# Designing a minibinder for a Mytilus fucolectin-family protein

The target is the fucolectin tachylectin-4 pentraxin-1 domain-containing protein of Mytilus, possibly a single domain of it.

Target sequence: MNDKIDNLFLDCKIPKEEPRYVSPGKISGQSSTYDYRIAGKAVDGLTNSHSHTEKDNLPYWWVDLGNIYNIMRIEVINRFEHGYGRRLLDHDITVGPCLDDMSIFAPYIGPGKEGDNLVFQRSRYTDGRFVKLTIIKGPEYLHVAEVIVFSYPVF

Starting minibinder: MKRKKLITIIPIDMKEGKGIYKLKTPNGEIKTVDLRNLTEEEAEKILKEIAEEMGAEFYVRKGFFVIQFKSQ

Folding the sequences together gives this model.
């Protein structure tokens, strides 16, 4: 990690250790797929590739972390090319135990810029197995280079 | 080439949002915020003032206070 962002501390409930990176290589999906830019491109650890939906009314992308984790930090790395990063409009990040039972983790007020590394830092943990990104101000394409989910161990 | 842009998310429900927070700006300044024993209105005012001081935008959205650096 080249930069640390430790901007929020709970009063007596500070996490014990550094958060764990739990999203790489996990099963993912999205509302549609443009070309061959499948959802997995956003969790492959490469910022020079990206996932890409078609132009959907409420485009979304999700990852199944495989377990319930305590989540306080999610990073979204926007697409780098050609000014298309502005397509990252107002979107919600939601978390939950399944796709049918999600709660909001963070709102975002767009537009983004190409190459942004957006660091969503909550003041409190929320539990989730699924993490989902939905553009709510569509129709639009949803494309991201990487979604990075951090978990804080509770043991 | 873009630097990390922090988006800080604090639940408006003060039971969930109570605490002492250290908010670190991208240039390394640290602002300590004590939200204990504040009403939602008091917390909103203080956080808005801090966001302005940090050069960040402040939003109240979907049950959260949001401090967001949008662009340079």
């Amino acid at each position: 990690m080249n930069d640390k962002i430790d901007n929020l501390f709970l009063d007596c409930k500070i996490p014990k250790e550094e958060p764990r990176y739990v999203s790489p290589g996990k099963i993912s999906g999205q509302s549609s797929t443009y070309d061959y830019r499948i959802a997995g491109k956003a969790v492959d650890g490469l910022t020079n590739s990206h996932s890409h939906t078609e132009k959907d009314n409420l485009p979304y992308w999700w990852v199944d972390l495989g377990n319930i984790y305590n989540i306080m930090r999610i990073e979204v790395i926007n697409r780098f090319e050609h000014g298309y990063g502005r397509r990252l409009l107002d979107h919600d990040i939601t978390v939950g135990p399944c796709l049918d039972d999600m709660s909001i983790f963070a709102p975002y007020i767009g537009p983004g810029k190409e190459g942004d590394n957006l660091v969503f830092q909550r003041s409190r943990y929320t539990d989730g197995r699924f993490v989902k990104l939905t553009i709510i101000k569509g129709p639009e394409y949803l494309h991201v280079a990487e979604v990075i989910v951090f978990s804080y161990p509770v043991f | 080439m873009k630097r990390k842009k922090l988006i800080t998310i604090i639940p408006i429900d003060m039971k969930e949002g109570k605490g002492i927070y250290k908010l670190k700006t991208p240039n390394g300044e640290i602002k300590t915020v004590d939200l204990r024993n504040l009403t939602e209105e008091e917390a909103e005012k203080i956080l808005k003032e801090i966001a302005e001081e940090m050069g960040a935008e402040f939003y109240v959205r979907k049950g959260f206070f949001v401090i967001q650096f949008k662009s340079q």

All structures and binding effects here are computed, and none has been tested by experiment.

## The second strand and the loops

Is predicted binding diminished in the L23N mutant?

Prediction: No, it is essentially undiminished. The binder's Leu23, in its second strand, only grazes target Asn7 and Leu8, and the polar asparagine does the same. With so little contact, the choice of side chain probably matters little.

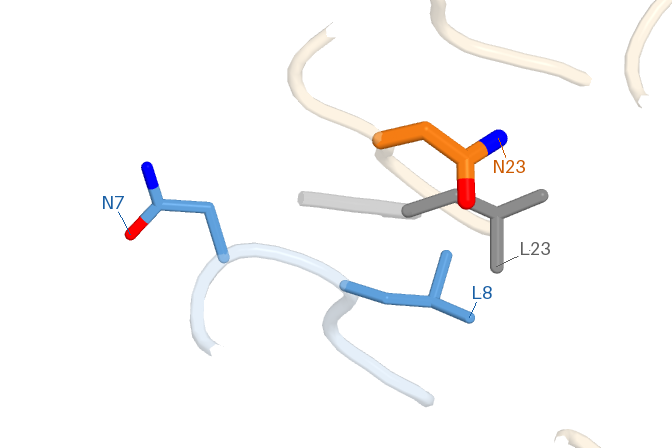
L23N beside target Asn7 and Leu8, with the old side chain gray, the new one orange and target residues blue. The close-ups each come from a single predicted structure, whose polar contacts are dashed; a bond that most other predictions lack is treated as absent in the text.

Consider Q72M, at the binder's C-terminus. Does it raise, lower or preserve predicted binding?

Prediction: It preserves it. Gln72 makes a backbone hydrogen bond to target Lys113, while methionine finds no lasting contact. Chain ends are often mobile, so that bond may be worth little.

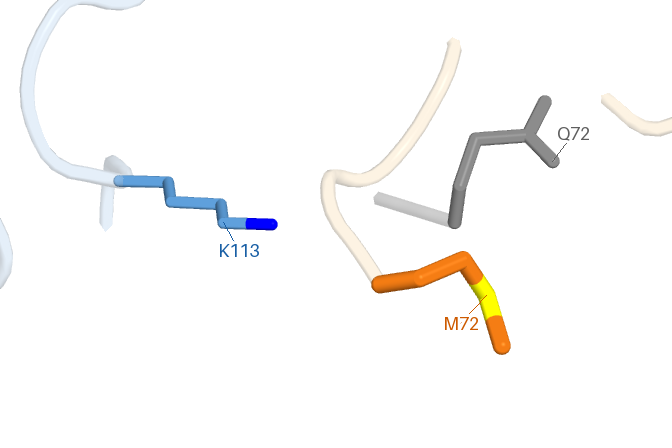
Q72M with target Lys113.

Does K18R, in a binder loop, bring about stronger predicted binding than that of the best design so far?

Prediction: No, the two are about level. Lys18 has no consistent partner, whereas Arg18 forms a backbone hydrogen bond to target Arg124. The swap keeps a positive charge near a positive target residue, so it offers no obvious electrostatic gain.

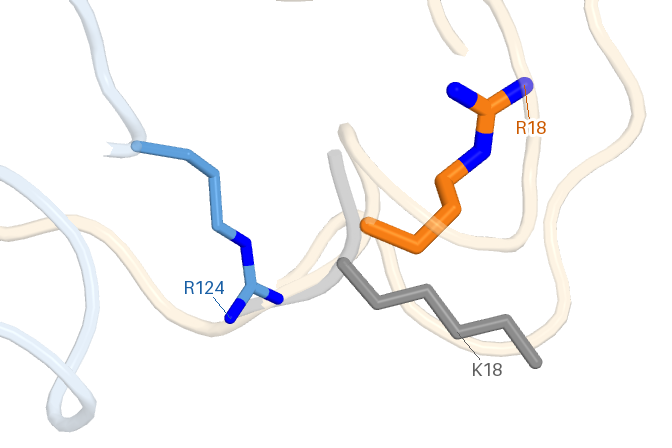
K18R with target Arg124.

## The first and fifth strands

Which better describes the I7S mutant in the models: a stronger binder than the best design so far, or a weaker one?

Prediction: Neither; it binds about equally. Ile7, in the binder's first strand, rests against target Tyr108, Leu118 and Phe120. Of these, the small serine reaches only Phe120, but it keeps the backbone hydrogen bonds to target Val119 and Gln121. This strand-to-strand pairing may be what makes the lost packing tolerable.

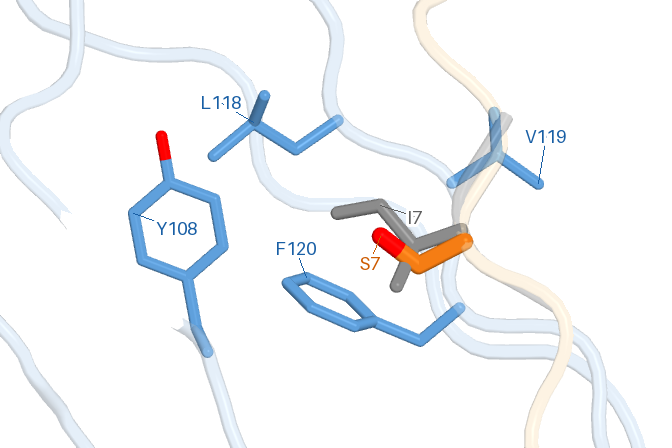
I7S with target Tyr108, Leu118, Val119 and Phe120.

Does Q68N, in the binder's fifth strand, diminish predicted binding?

Prediction: No, it stays much the same. Gln68 lies against target Tyr108 and hydrogen-bonds to the backbone of Ile109. Asparagine, one carbon shorter, does neither, and the binder's Lys70 and Ser71 also lose contacts. This edge of the interface appears dispensable. The starting sequence remains the best design so far.

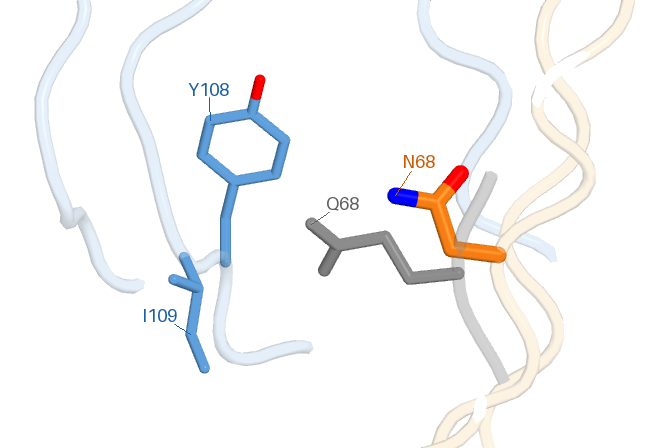
Q68N with target Tyr108 and Ile109.

Consider P11L, in the binder's first strand. Is binding expected to rise, fall or hold?

Prediction: It rises. Pro11 has only glancing contact with target Arg122 and Ser123. Leu11 nestles against target Ala106, Pro107, Phe120 and Arg122, and pairs its backbone with Gln121 and Ser123. Proline lacks the backbone NH needed for full strand pairing, so leucine plausibly helps by supplying both that donor and a larger nonpolar side chain.

The binder also shifts, with its first strand sliding by two residues. Leu11 takes over the place of Ile9, Ile9 takes that of Ile7, and binder Lys4 loses its salt bridge to target Glu75. P11L is carried forward.

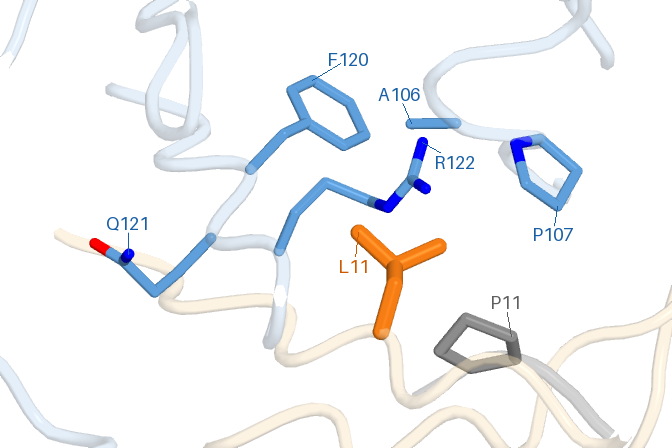
P11L with target Ala106, Pro107, Phe120, Gln121 and Arg122, the earlier binder superimposed on the mutant's pose.

## Around target Asn7 to Asp11 and Arg124

Does K18Q give stronger predicted binding than the best design so far?

Prediction: No, it roughly matches it. In this pose the binder's loop residue Lys18 scarcely reaches target Arg124, and neither does glutamine. Removing the charge might ease repulsion, but the residues are probably too far apart for that to count.

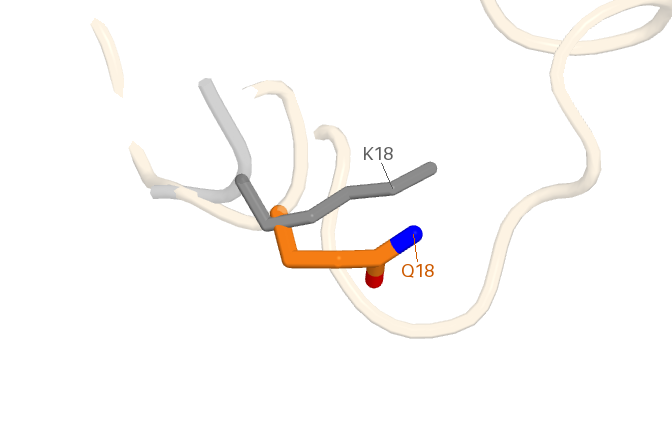
K18Q, with no target residue close enough to be drawn.

Is the I20V mutant modelled as a stronger binder or a weaker one?

Prediction: Neither; it is about equivalent. Ile20, in the binder's second strand, pairs through its backbone with target Asp11. Val20 merely brushes target Leu10 and Asp11, and binder Lys24 loses its backbone pairing with target Asn7. Both side chains are beta-branched and suit a strand, but the contacts do not explain why the lost bonds cost so little.

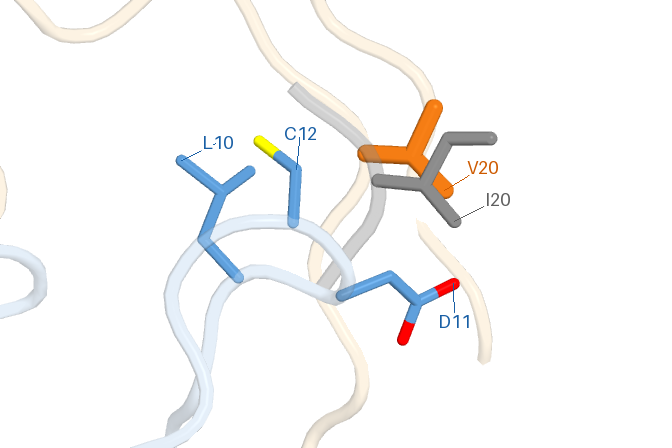
I20V with target Leu10, Asp11 and Cys12.

Is predicted binding diminished by T8L, in the binder's first strand?

Prediction: No, it is about the same. Binder Thr8 touches target Asn7, whereas leucine leans on target Val119. That is a reasonable nonpolar match, but other packing disappears, including that of binder Ile10 on Asn7, so the changes may cancel.

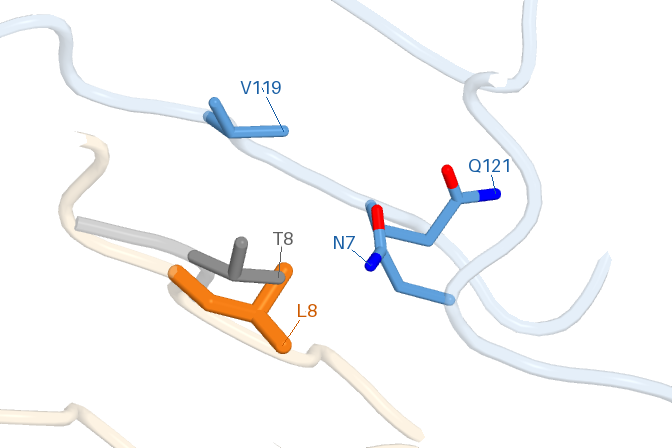
T8L with target Asn7, Val119 and Gln121.

Consider I10A, in the same strand. Does it raise, lower or preserve predicted binding?

Prediction: It preserves it. Binder Ile10 contacts target Asn7 and Leu8, while alanine contacts Leu8 and Phe9. Binder Ile12 and Tyr21 also settle against Phe9, which may compensate for the smaller side chain. The P11L mutant remains the best design so far.

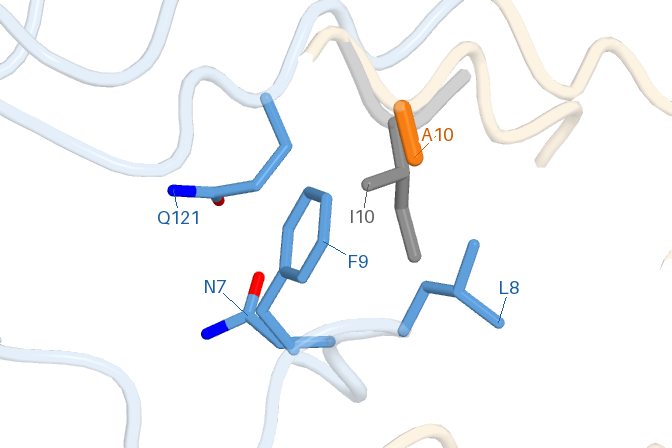
I10A with target Asn7, Leu8, Phe9 and Gln121.

## The hydrophobic patches and the N-terminal loop

Do I9Y and E16D together bring about stronger predicted binding?

Prediction: Yes, stronger binding results. In the binder's first strand, Tyr9 keeps the packing that Ile9 has with target Tyr108, Leu118 and Phe120, along with the backbone bonds to Val119 and Gln121. Its broad ring may cover this aromatic-rich patch more fully. In the following loop, Glu16 makes a backbone hydrogen bond to target Arg124, whereas the shorter, equally negative Asp16 lies against that arginine. Neither mutation is tested alone, so the credit cannot be divided. Both are carried forward.

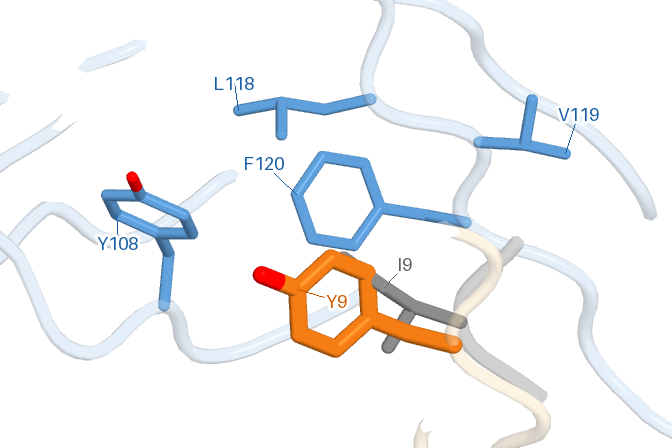
I9Y with target Tyr108, Leu118, Val119 and Phe120.

Which better describes the Y21L and F64L double mutant in the models: stronger than the best design so far, or weaker?

Prediction: Neither; it binds about as well. In the binder's second strand, Tyr21 rests on target Ser123, while Leu21 just skims target Leu8. In the fifth strand, Phe64 covers target Ile104, Pro107 and Arg122, while Leu64 keeps only Ile104. The pose shifts and binder Lys5 gains a salt bridge to target Glu75, so new contacts may offset the loss of the two rings.

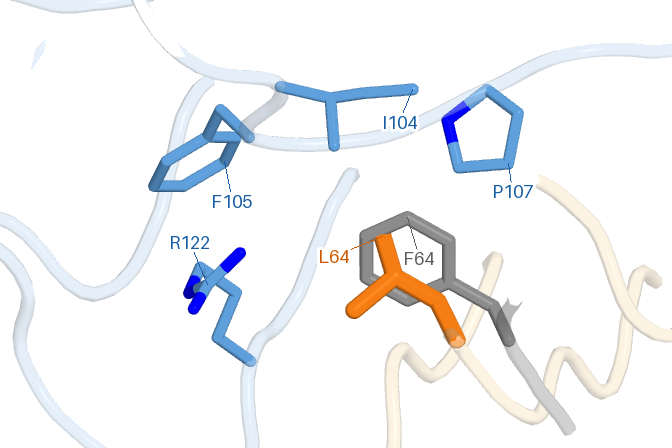
F64L with target Ile104, Phe105, Pro107 and Arg122.

Is predicted binding diminished in the L6P mutant?

Prediction: No, it is enhanced. Leu6, in the loop before the binder's first strand, sits against target Asn117, while proline makes only faint contact with Asn117 and Val119. Binder Lys5 loses its backbone pairing with Asn117, but Lys4 gains a salt bridge to target Asp116, and Met1 reaches target Asn48 and Phe80. Proline's rigid ring may steer the N-terminus toward these partners. L6P joins the best design so far.

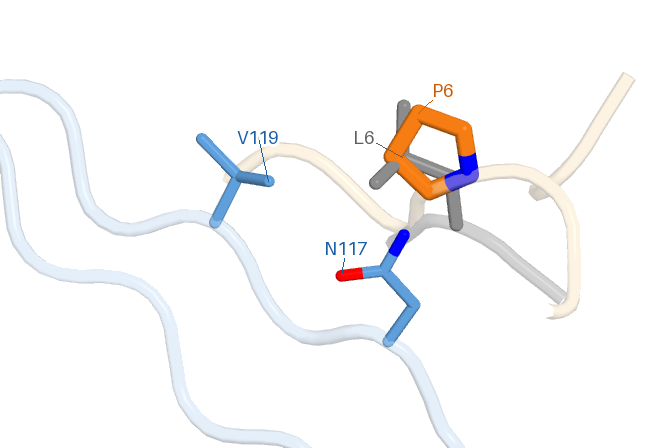
L6P with target Asn117 and Val119.

## The contacts near target Asn7, Arg122 and Arg124

Consider K24I, in the binder's second strand. Does predicted binding rise, fall or hold?

Prediction: It holds. Lys24 lies against the acidic target Asp6 and pairs its backbone with Asn7. The uncharged isoleucine gives up both and touches target Gln121 instead. A positive charge here is apparently not essential.

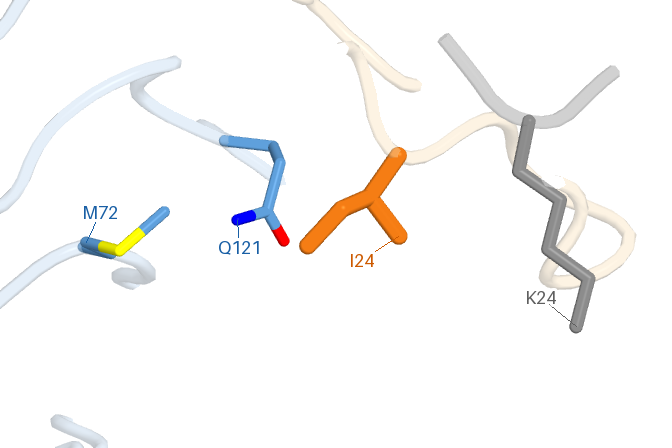
K24I with target Met72 and Gln121, the earlier binder superimposed on the mutant's pose.

Does F64Y, in the binder's fifth strand, lead to stronger predicted binding?

Prediction: No, binding weakens. Tyrosine still packs against target Ile104 and Arg122, and adds hydrogen bonds to Arg122 and the Ile104 backbone. However, it loses the contact that Phe64 has with target Pro107, and binder Asp13 loses its salt bridge to Arg122. Leucine also leaves Pro107 in the earlier double mutant without a net penalty, so the hydroxyl is the likelier problem. It may be costly to strip of water, or may disturb the arrangement around Arg122.

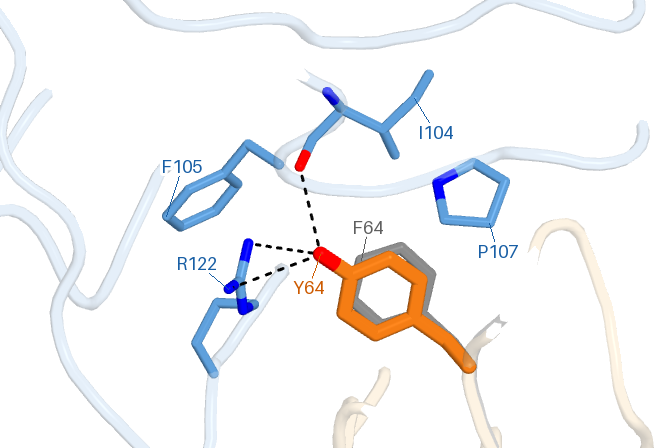
F64Y with target Ile104, Phe105, Pro107 and Arg122.

Is the D16Q and K24W double mutant expected to be a stronger binder or a weaker one?

Prediction: A weaker one. In the best design so far, the binder's loop residue Asp16 forms a salt bridge with target Arg124, whereas neutral glutamine hardly meets Arg122 or Arg124. In the second strand, Trp24 loses the contacts of Lys24 with target Asp6 and Asn7 and finds no steady replacement. Since isoleucine is tolerated there, tryptophan may be too bulky, but the two mutations' effects cannot be separated.

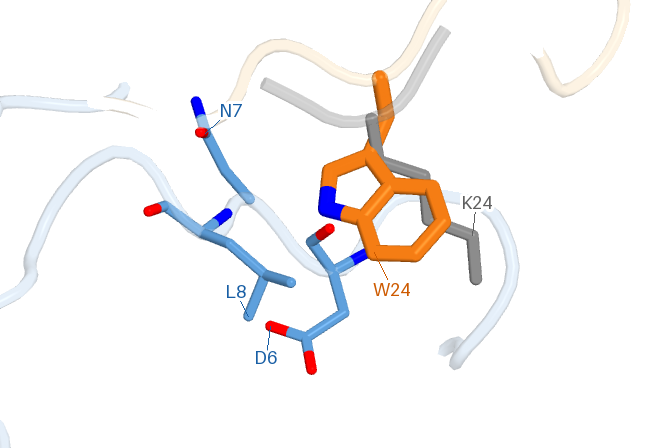
K24W with target Asp6, Asn7 and Leu8.

Is predicted binding diminished when D13H is combined with D16L?

Prediction: No, it is largely undiminished. Asp13, in the binder's first strand, and Asp16, in the loop beyond, form salt bridges with target Arg122 and Arg124 respectively. His13 only grazes Arg122, and Leu16 makes a backbone hydrogen bond to Arg124. Both salt bridges vanish, perhaps offset by new contacts such as a hydrogen bond from binder Tyr21 to target Ser123. Losing these bridges is therefore unlikely to be the whole explanation for the two preceding mutants.

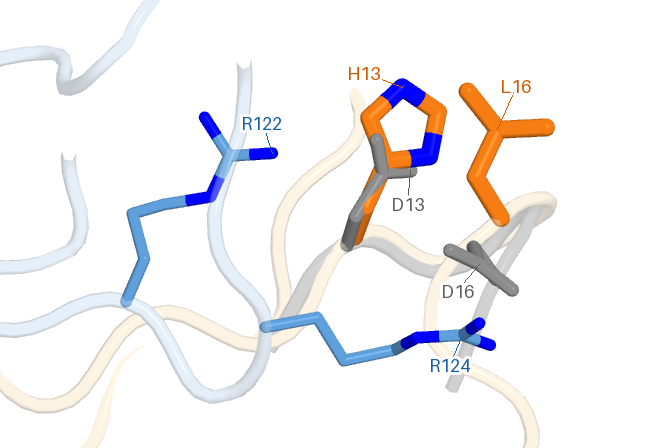
D13H and D16L with target Arg122 and Arg124.

## What the predictions favor

The best design overall carries L6P, I9Y, P11L and E16D. It is predicted to bind far better than the starting design, with a confidently modelled interface.

Final sequence: MKRKKPITYILIDMKDGKGIYKLKTPNGEIKTVDLRNLTEEEAEKILKEIAEEMGAEFYVRKGFFVIQFKSQ

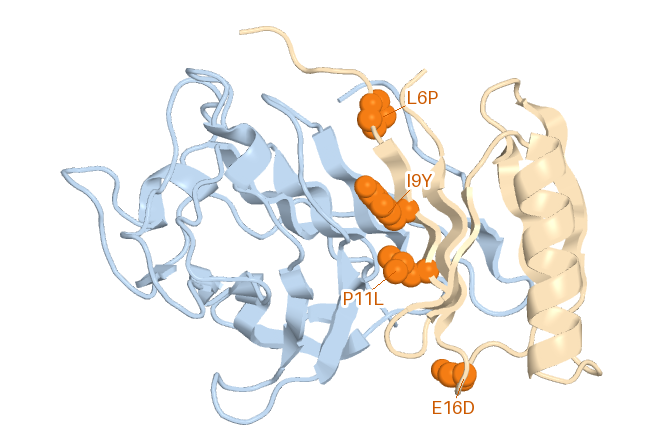
The final complex, with the target pale blue, the binder pale orange and the side chains that differ from the start as orange spheres.

The predictions favor a binder strand that pairs, through positions 7, 9 and 11, with the target backbone from Asn117 to Ser123. Position 11 suits a nonpolar residue with a free backbone NH, such as leucine, against target Ala106, Pro107 and Phe120. Position 9 suits tyrosine over target Tyr108, Leu118 and Phe120, although its benefit is seen only together with Asp16. Proline is favored at position 6, just ahead of this strand.

Around this core, the binder's second strand pairs with target Asn7 to Asp11 and tolerates several substitutions. Binder Phe64 provides nonpolar cover for target Ile104 and Pro107. Binder Arg61 and Lys62 complement target Asp90 and Asp92, though neither is varied here. Aspartates at binder positions 13 and 16 match the target's arginines but appear replaceable.

The models argue against proline at position 11, tyrosine at position 64, and the combination of Gln16 with Trp24.